Target, a PIN domain-containing protein from Streptomycetaceae: MIILDTSAVTALASGHKALNALAVNVTASGDRLLVPALCLAQAEADHSGASRAVLGYPCTEVEPLGQIDAPAVGTMFRDGYGGIDTCHALYTALRRTGTGGMPILLTDDENRYPPGILAIGIDTPGMLGFH

Starting antibody Fv, numbered sequentially along each chain: VH: QVQLQQSGAELVKPGASVKLSCKASGYLSITDSFYWVKQRPGQGLEWIGEIILFGDIINFNEKFKSKATLTVDKSSSTAYMQLSSLTSEDSAVYYCTRSNDRIYWGQGTLVTVSA VL: DIQMTQSPASLSVSVGETVTITCRASENILIFLAWYQQKQGKSPQLLVYAASNLADGVPSRFSGSGSGTQYSLKINSLQSEDFGSYYCQHKDYKSSTFGGGTKLEIK

Predicted complex (target, then binder):
């Protein structure tokens, strides 16, 4: 499964070609694009209609911020892991780590996340299958 | 059902190269990755390196960076590892893994380097 | 490079006993630790992932714990099928290191 941070959500909502192609590919393979709730909220705050545009893709799923998750994300924010939306994306990557490893996290800036997180830039040439 | 099928045992001479294969069942997706593990007789496990299909990212254990070459043929769902300039130290069982939402291990391939 | 120090190297125990195998990482590895069992002549089998989660089909007598640099695999009420070798593994997206292994022998 693949996580979209605020920057990736915004880019997909704005018609980013590589992310649109990815969304088609992910739908065909049955995988999912996870959108952390705080990343979706921030993207909508930044660009009216971004949430409707992104959630229109069949493969998108919102990662909620529930009773256990909210305090954990708040602690990460207090500890300086980035904006609270970035913290929700990072928390989601850690929580969703399974037997196959951690999810891929898509962002416009890989350096936003700690070393060891599989953060991939959305504009990195060839990274999303573009040539 | 066999999820990964590795190629058969290899008997090779020092200085030669060998190419091992690891065929996955089904189609690969961009969320798949493959990594390889070496195990000498009676010894522990050594991680060799990985190819992540998302972006075709290749990472190596520094020990193996000049020894091993990793590739994937997506059309045949097959990962390959080529070992070059073989010595007796390369005699081992080599495992491949495939990871997506789950990890799968191949059955291993025995490589014997003998003069 | 992250180093994994696994202990003990070998252990001889009786069926029904409880065993603990430990791994120490040279730096904080968060949740990125797995435990494997390997029977002679077989591929490694995943027991524990993300430090404490049991893989599907693994008996509840196995448990993983730890955080930071200290991790443990515990086997309660050892069964005859539990003998073999055990390995911890650190893996993030860039690299991986296995512990040196623990050979568990039935007394």
């Amino acid at each position: 499964m693949i996580i979209l941070d605020t920057s990736a959500v915004t880019a997909l909502a704005s018609g980013h070609k590589a992310l649109n192609a990815l969304a088609v590919n992910v739908t065909a393979s049955g995988d999912r694009l996870l959108v952390p709730a705080l990343c979706l909220a921030q993207a909508e705050a930044d660009h009216s209609g971004a949430s409707r545009a992104v959630l229109g893709y069949p493969c998108t799923e919102v990662e909620p911020l529930g009773q256990i998750d909210a305090p954990a994300v708040g602690t990460m924010f207090r500890d300086g892991y980035g904006g609270i939306d970035t913290c929700h994306a990072l928390y989601t990557a850690l929580r969703r780590t399974g037997t196959g490893g951690m999810p891929i996290l898509l962002t416009d800036d890989e350096n936003r996340y700690p070393p060891g997180i599989l953060a991939i830039g959305i504009d990195t040439p060839g990274m999303l299958g573009f040539h | 059902q066999v999820q990964l099928q590795q190629s058969g045992a290899e008997l090779v001479k020092p200085g030669a190269s060998v190419k091992l294969s690891c065929k996955a069942s089904g189609y690969l997706s961009i969320t798949d990755s493959f990594y390889w593990v070496k195990q000498r007789p009676g010894q522990g496990l050594e991680w060799i390196g990985e190819i992540i299909l998302f972006g075709d990212i290749i990472n190596f254990n520094e020990k193996f960076k000049s020894k091993a070459t990793l590739t994937v043929d997506k059309s045949s769902s097959t990962a390959y590892m080529q070992l070059s300039s073989l010595t007796s130290e390369d005699s081992a069982v080599y495992y491949c893994t495939r990871s997506n939402d789950r990890i799968y291990w191949g059955q291993g391939t025995l490589v014997t380097v003998s003069a | 490079d992250i180093q994994m120090t696994q202990s003990p190297a070998s252990l001889s125990v009786s069926v029904g006993e409880t065993v603990t195998i430990t791994c120490r990482a040279s730096e904080n590895i968060l949740i990125f630790l797995a435990w494997y069992q390997q029977k002679q002549g077989k591929s490694p089998q995943l027991l524990v992932y993300a430090a404490s989660n049991l893989a599907d089909g693994v008996p509840s007598r196995f448990s993983g714990s730890g955080s930071g640099t200290q991790y443990s695999l515990k086997i309660n009420s050892l069964q005859s099928e539990d003998f073999g070798s055990y390995y911890c593994q650190h893996k993030d997206y860039k690299s991986s290191t296995f512990g040196g292994g623990t050979k568990l022998e039935i007394k």

All structures and binding outcomes here are in silico predictions, not measurements.

## Trial 1

Heavy D101Y with light Y49E seemed to diminish predicted affinity. Heavy 101 kept its backbone hydrogen bond to target G100. In the light framework, Y49 had rested against target G98 and T99, whereas glutamate kept only G98. Losing that aromatic surface may have hurt, though neither substitution was isolated.

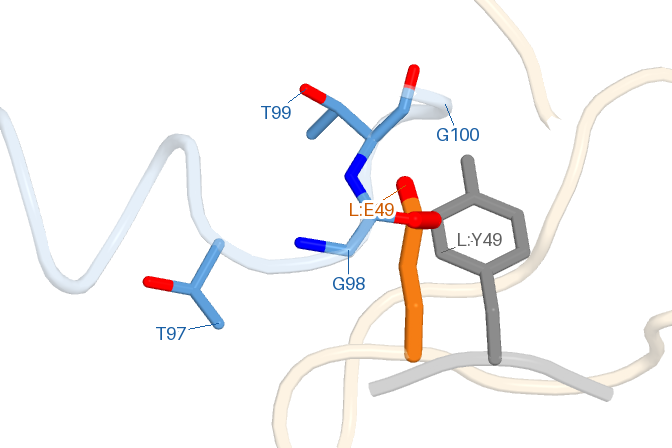
Light Y49E near target T97 to G100, with the old side chain gray, the new one orange and target residues blue. The close-ups each come from a single predicted structure, whose polar contacts are dashed; the text follows the consensus of the predictions, so the two can differ.

## Trial 2

The heavy I30G/I57W variant's predicted affinity decreased sharply. These CDR-H1 and CDR-H2 isoleucines had contacted target L22 and M127, respectively. The variant could not be placed reliably on the target, so its contacts offered no explanation.

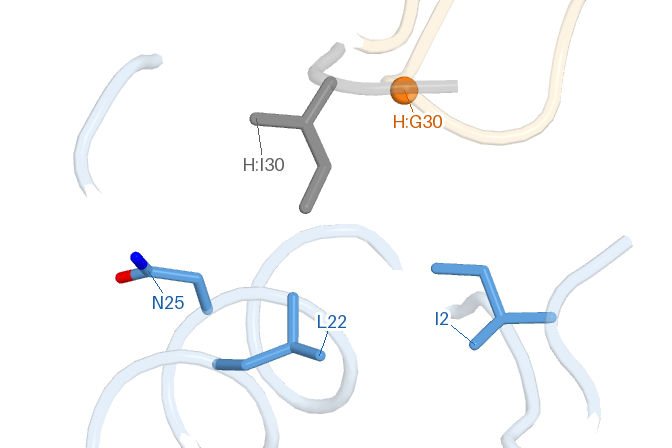
Heavy I30G with target I2, L22 and N25.

## Trial 3

Light K91L was a loss for modelled binding. The CDR-L3 lysine had no consistent target contact, and leucine only grazed target T97 and M102. Contacts shifted elsewhere, including loss of the backbone bond between heavy D101 and target G100, but gave no clear cause.

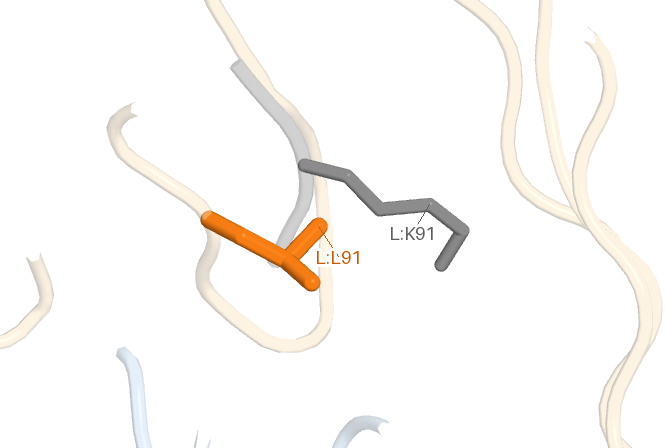
Light K91L, with no target residue close enough to draw.

## Trial 4

Against the parent sequence, heavy G55L came out about equal in predicted binding. The CDR-H2 glycine's backbone hydrogen bond to target M127 gave way to leucine packing against target T124, G126, M127 and F130, plausibly an even trade. The substitution was not kept from this trial.

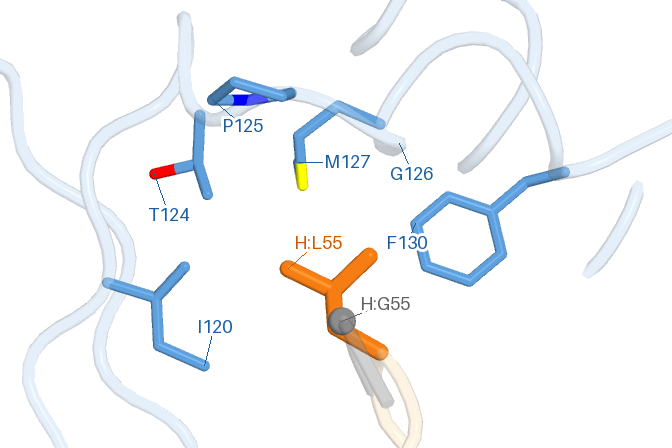
Heavy G55L with target I120, T124 to M127 and F130.

## Trial 5

Heavy I103N with light L30G seemed to diminish predicted affinity greatly. In CDR-H3, isoleucine packing against target T99 became a backbone bond to it, with asparagine lying against target G100. Heavy S99 and D101 both lost their G100 contacts. Light 30 had no consistent contact before or after. Disturbing CDR-H3 may have been costly, but glycine could also have loosened CDR-L1.

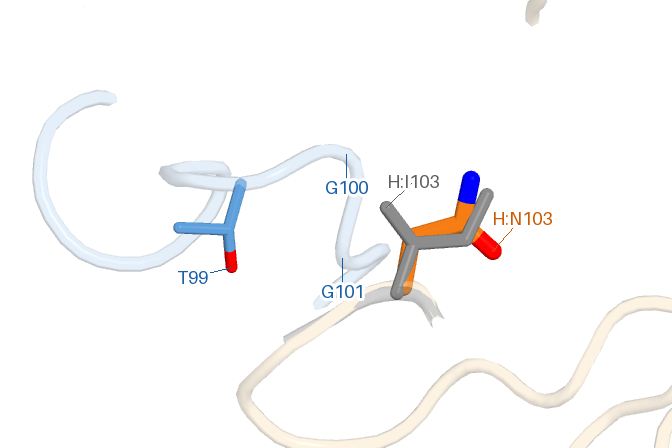
Heavy I103N with target T99, G100 and G101, the old binder overlaid on the new pose.

## Trial 6

The heavy G55L/R102D variant's predicted affinity increased. Leucine again covered target T124, G126, M127 and F130. In CDR-H3, arginine had only brushed target T99 and G100, while the shorter, acidic aspartate hydrogen-bonded to T99. Since G55L alone had been neutral, the gain probably came from R102D or the pairing. Both entered the parent sequence.

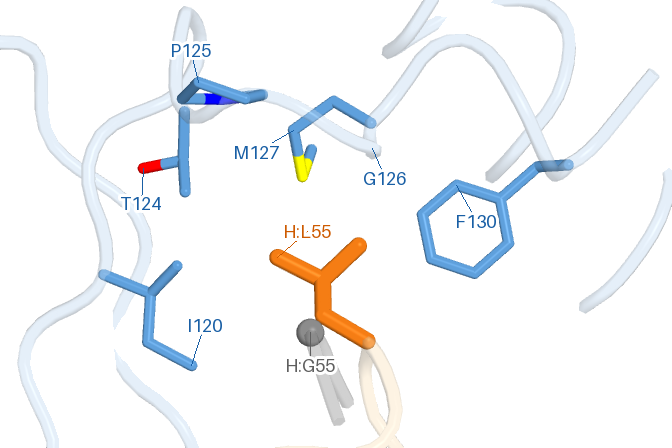
Heavy G55L beside target I120, T124 to M127 and F130.

## Trial 7

Heavy I57S was a large loss for modelled binding. Isoleucine had only skimmed target I120, and serine made no consistent contact. Nearby, heavy F54 lost target F130, and heavy L55 exchanged target T124 and G126 for I120. I57 may therefore have supported the shape of CDR-H2.

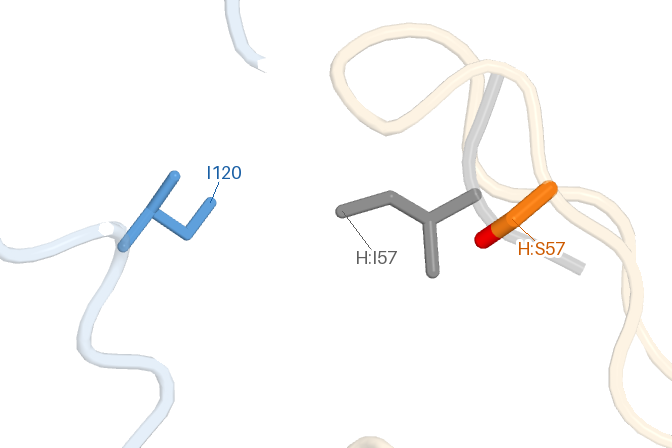
Heavy I57S with target I120.

## Trial 8

Heavy T31K with light Y49L ranked far below the parent sequence in predicted binding. Threonine had packed against target I2 and D31; lysine formed a salt bridge with D31 but lost I2. Light L49 merely grazed target T99 and G100, giving up tyrosine's packing on G98 and T99. The new charge pair apparently could not offset the lost contacts, though the two substitutions' shares were unknown.

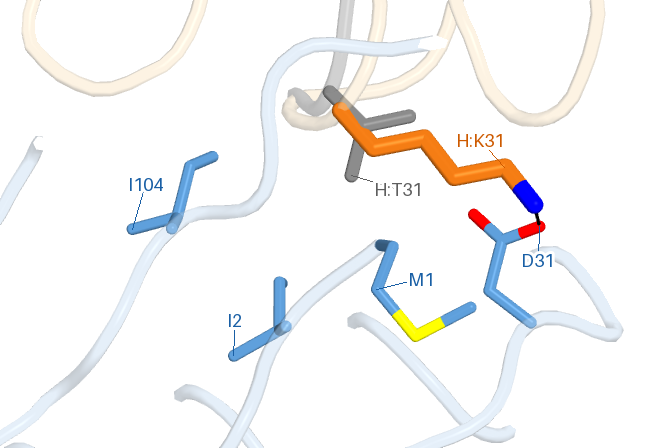
Heavy T31K with target M1, I2, D31 and I104.

## Trial 9

Heavy L55T seemed to diminish predicted affinity sharply. Leucine's contacts with target T124, G126, M127 and F130 were replaced by contact with I120 alone. Size was unlikely to be the whole reason, since glycine had matched leucine earlier. Polar, beta-branched threonine perhaps supplied neither leucine's reach nor glycine's backbone bond.

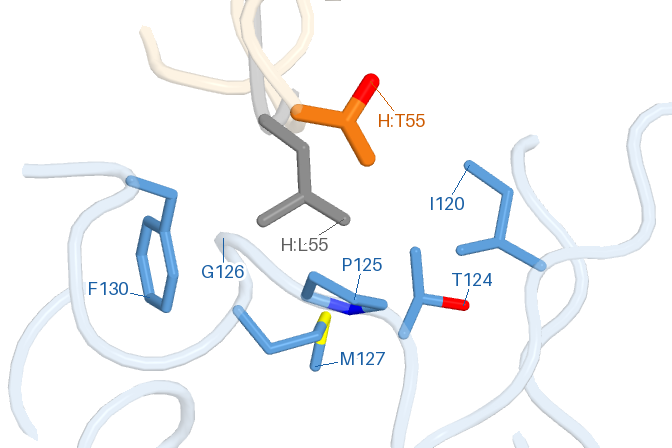
Heavy L55T with target I120, T124 to M127 and F130.

## Trial 10

The heavy I57P variant's predicted affinity decreased. Only a glancing contact with target I120 disappeared, which explained little. As with serine, the cost may have come from removing isoleucine's support of the loop.

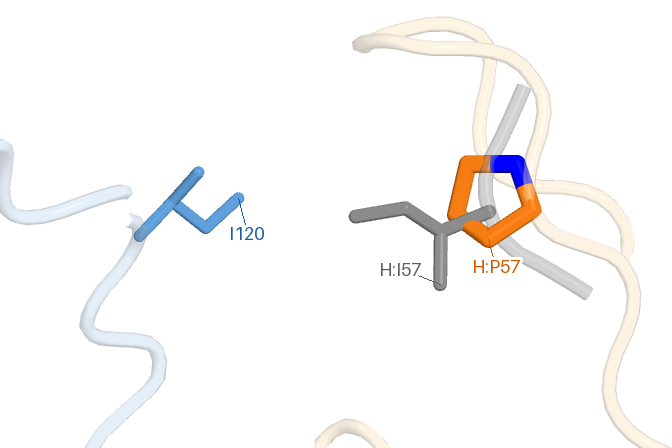
Heavy I57P with target I120.

## Trial 11

Heavy D102E with light F32R was a gain for modelled binding. Glutamate lost aspartate's hydrogen bond and only brushed target T99. In CDR-L1, phenylalanine had packed against target L94, M102 and I117; arginine kept L94 and hydrogen-bonded to the backbone of target G116. Its long stem and polar tip plausibly suited a hydrophobic patch beside exposed backbone, although neither substitution was tested alone. Both joined the parent sequence.

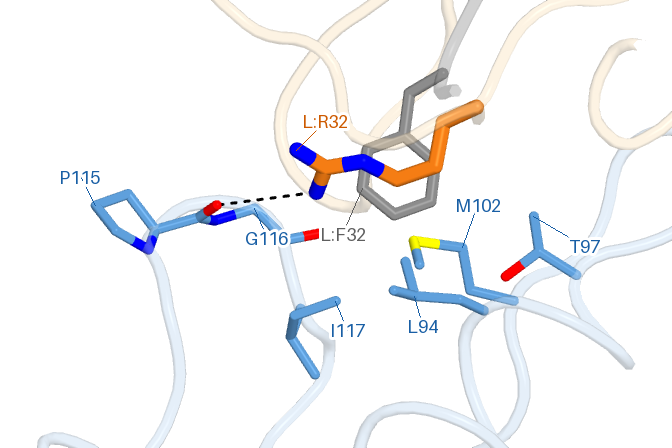
Light F32R with target L94, T97, M102 and P115 to I117.

## Trial 12

Compared with the parent sequence, heavy F54I with heavy L55Y was predicted to bind far worse. F54 had reached target I104, L106, I120, M127 and F130, while isoleucine kept only I104 and I120. Tyrosine retained leucine's contacts with target I120 and G126, and added M127 packing and hydrogen bonds to the M127 and L128 backbone. Underfilling the hydrophobic site at heavy 54 was a likely cost, but tyrosine's bulk could have contributed.

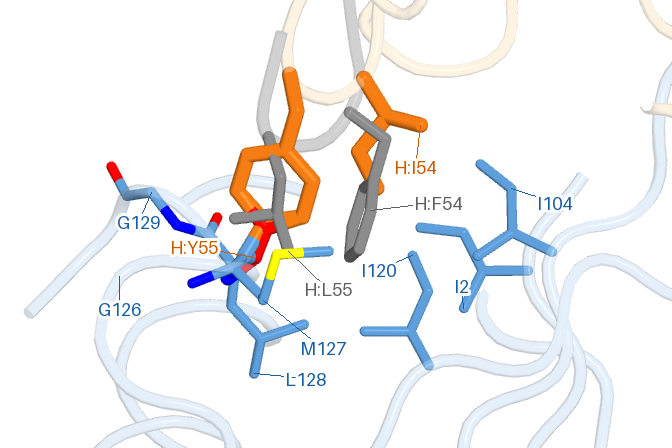
Heavy F54I and L55Y with target I2, I104, I120 and G126 to G129.

## Trial 13

Light K91L seemed to enhance predicted affinity this time. Lysine had only skimmed target G100 and M102, whereas leucine packed against T97 and G101, and light R32 gained target I117. The substitutions accumulated since trial 3 may have positioned this target loop within leucine's reach. K91L was carried into the parent sequence.

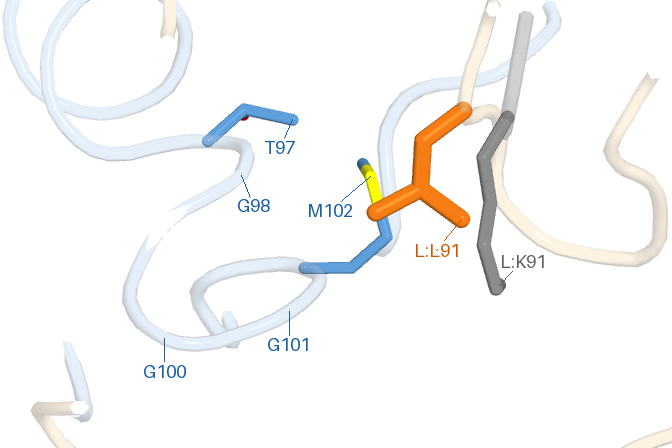
Light K91L with target T97, G98 and G100 to M102.

## Trial 14

The light D92N/Y93H variant's predicted affinity was about maintained. In CDR-L3, asparagine lay against target G116 as aspartate had. Histidine kept tyrosine's backbone bond to G116 and its packing on G116 and L118, losing I117. With most contacts preserved, the charge and ring changes seemed tolerable together. The parent sequence stayed unchanged.

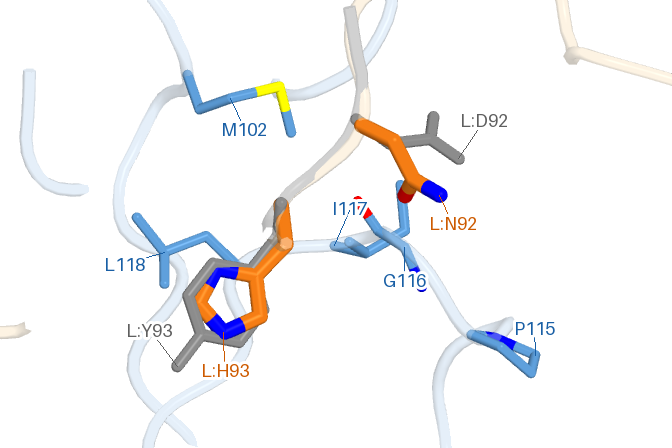
Light D92N and Y93H with target M102 and P115 to L118.

## The final design

The best design came from trial 13 and carried heavy G55L, heavy R102E (by way of aspartate), light F32R and light K91L. It was predicted to bind far better than the starting Fv, with a confidently modelled interface.

Final sequence: VH: QVQLQQSGAELVKPGASVKLSCKASGYLSITDSFYWVKQRPGQGLEWIGEIILFLDIINFNEKFKSKATLTVDKSSSTAYMQLSSLTSEDSAVYYCTRSNDEIYWGQGTLVTVSA VL: DIQMTQSPASLSVSVGETVTITCRASENILIRLAWYQQKQGKSPQLLVYAASNLADGVPSRFSGSGSGTQYSLKINSLQSEDFGSYYCQHLDYKSSTFGGGTKLEIK

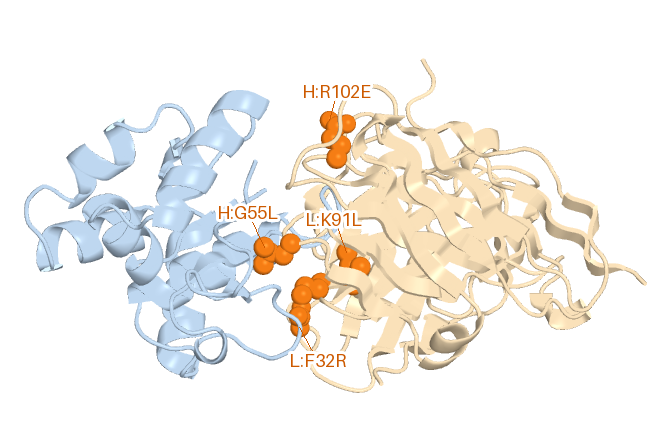
The final complex, with the target pale blue, the binder pale orange and side chains differing from the start as orange spheres.

The predictions favored a large aromatic at heavy 54, covering target I2, L22, I104, L106, I120, M127 and F130, with leucine at heavy 55 and isoleucine at heavy 57. Heavy S29 and T31 supplied small hydroxyl side chains for target D31.

Along the target's T97 to G101 loop, the favored design used heavy I103, light Y49 and, in the later background only, light L91, with an acidic residue at heavy 102. Light R32 offered both packing against target L94 and a hydrogen bond to the G116 backbone, while light 93 contributed a ring against target L118.

The predictions argued most directly against threonine at heavy 55 and serine or proline at heavy 57. Shrinking heavy F54, replacing light Y49, or putting lysine at heavy 31 or asparagine at heavy 103 also looked unfavorable, though each was tried only alongside another substitution.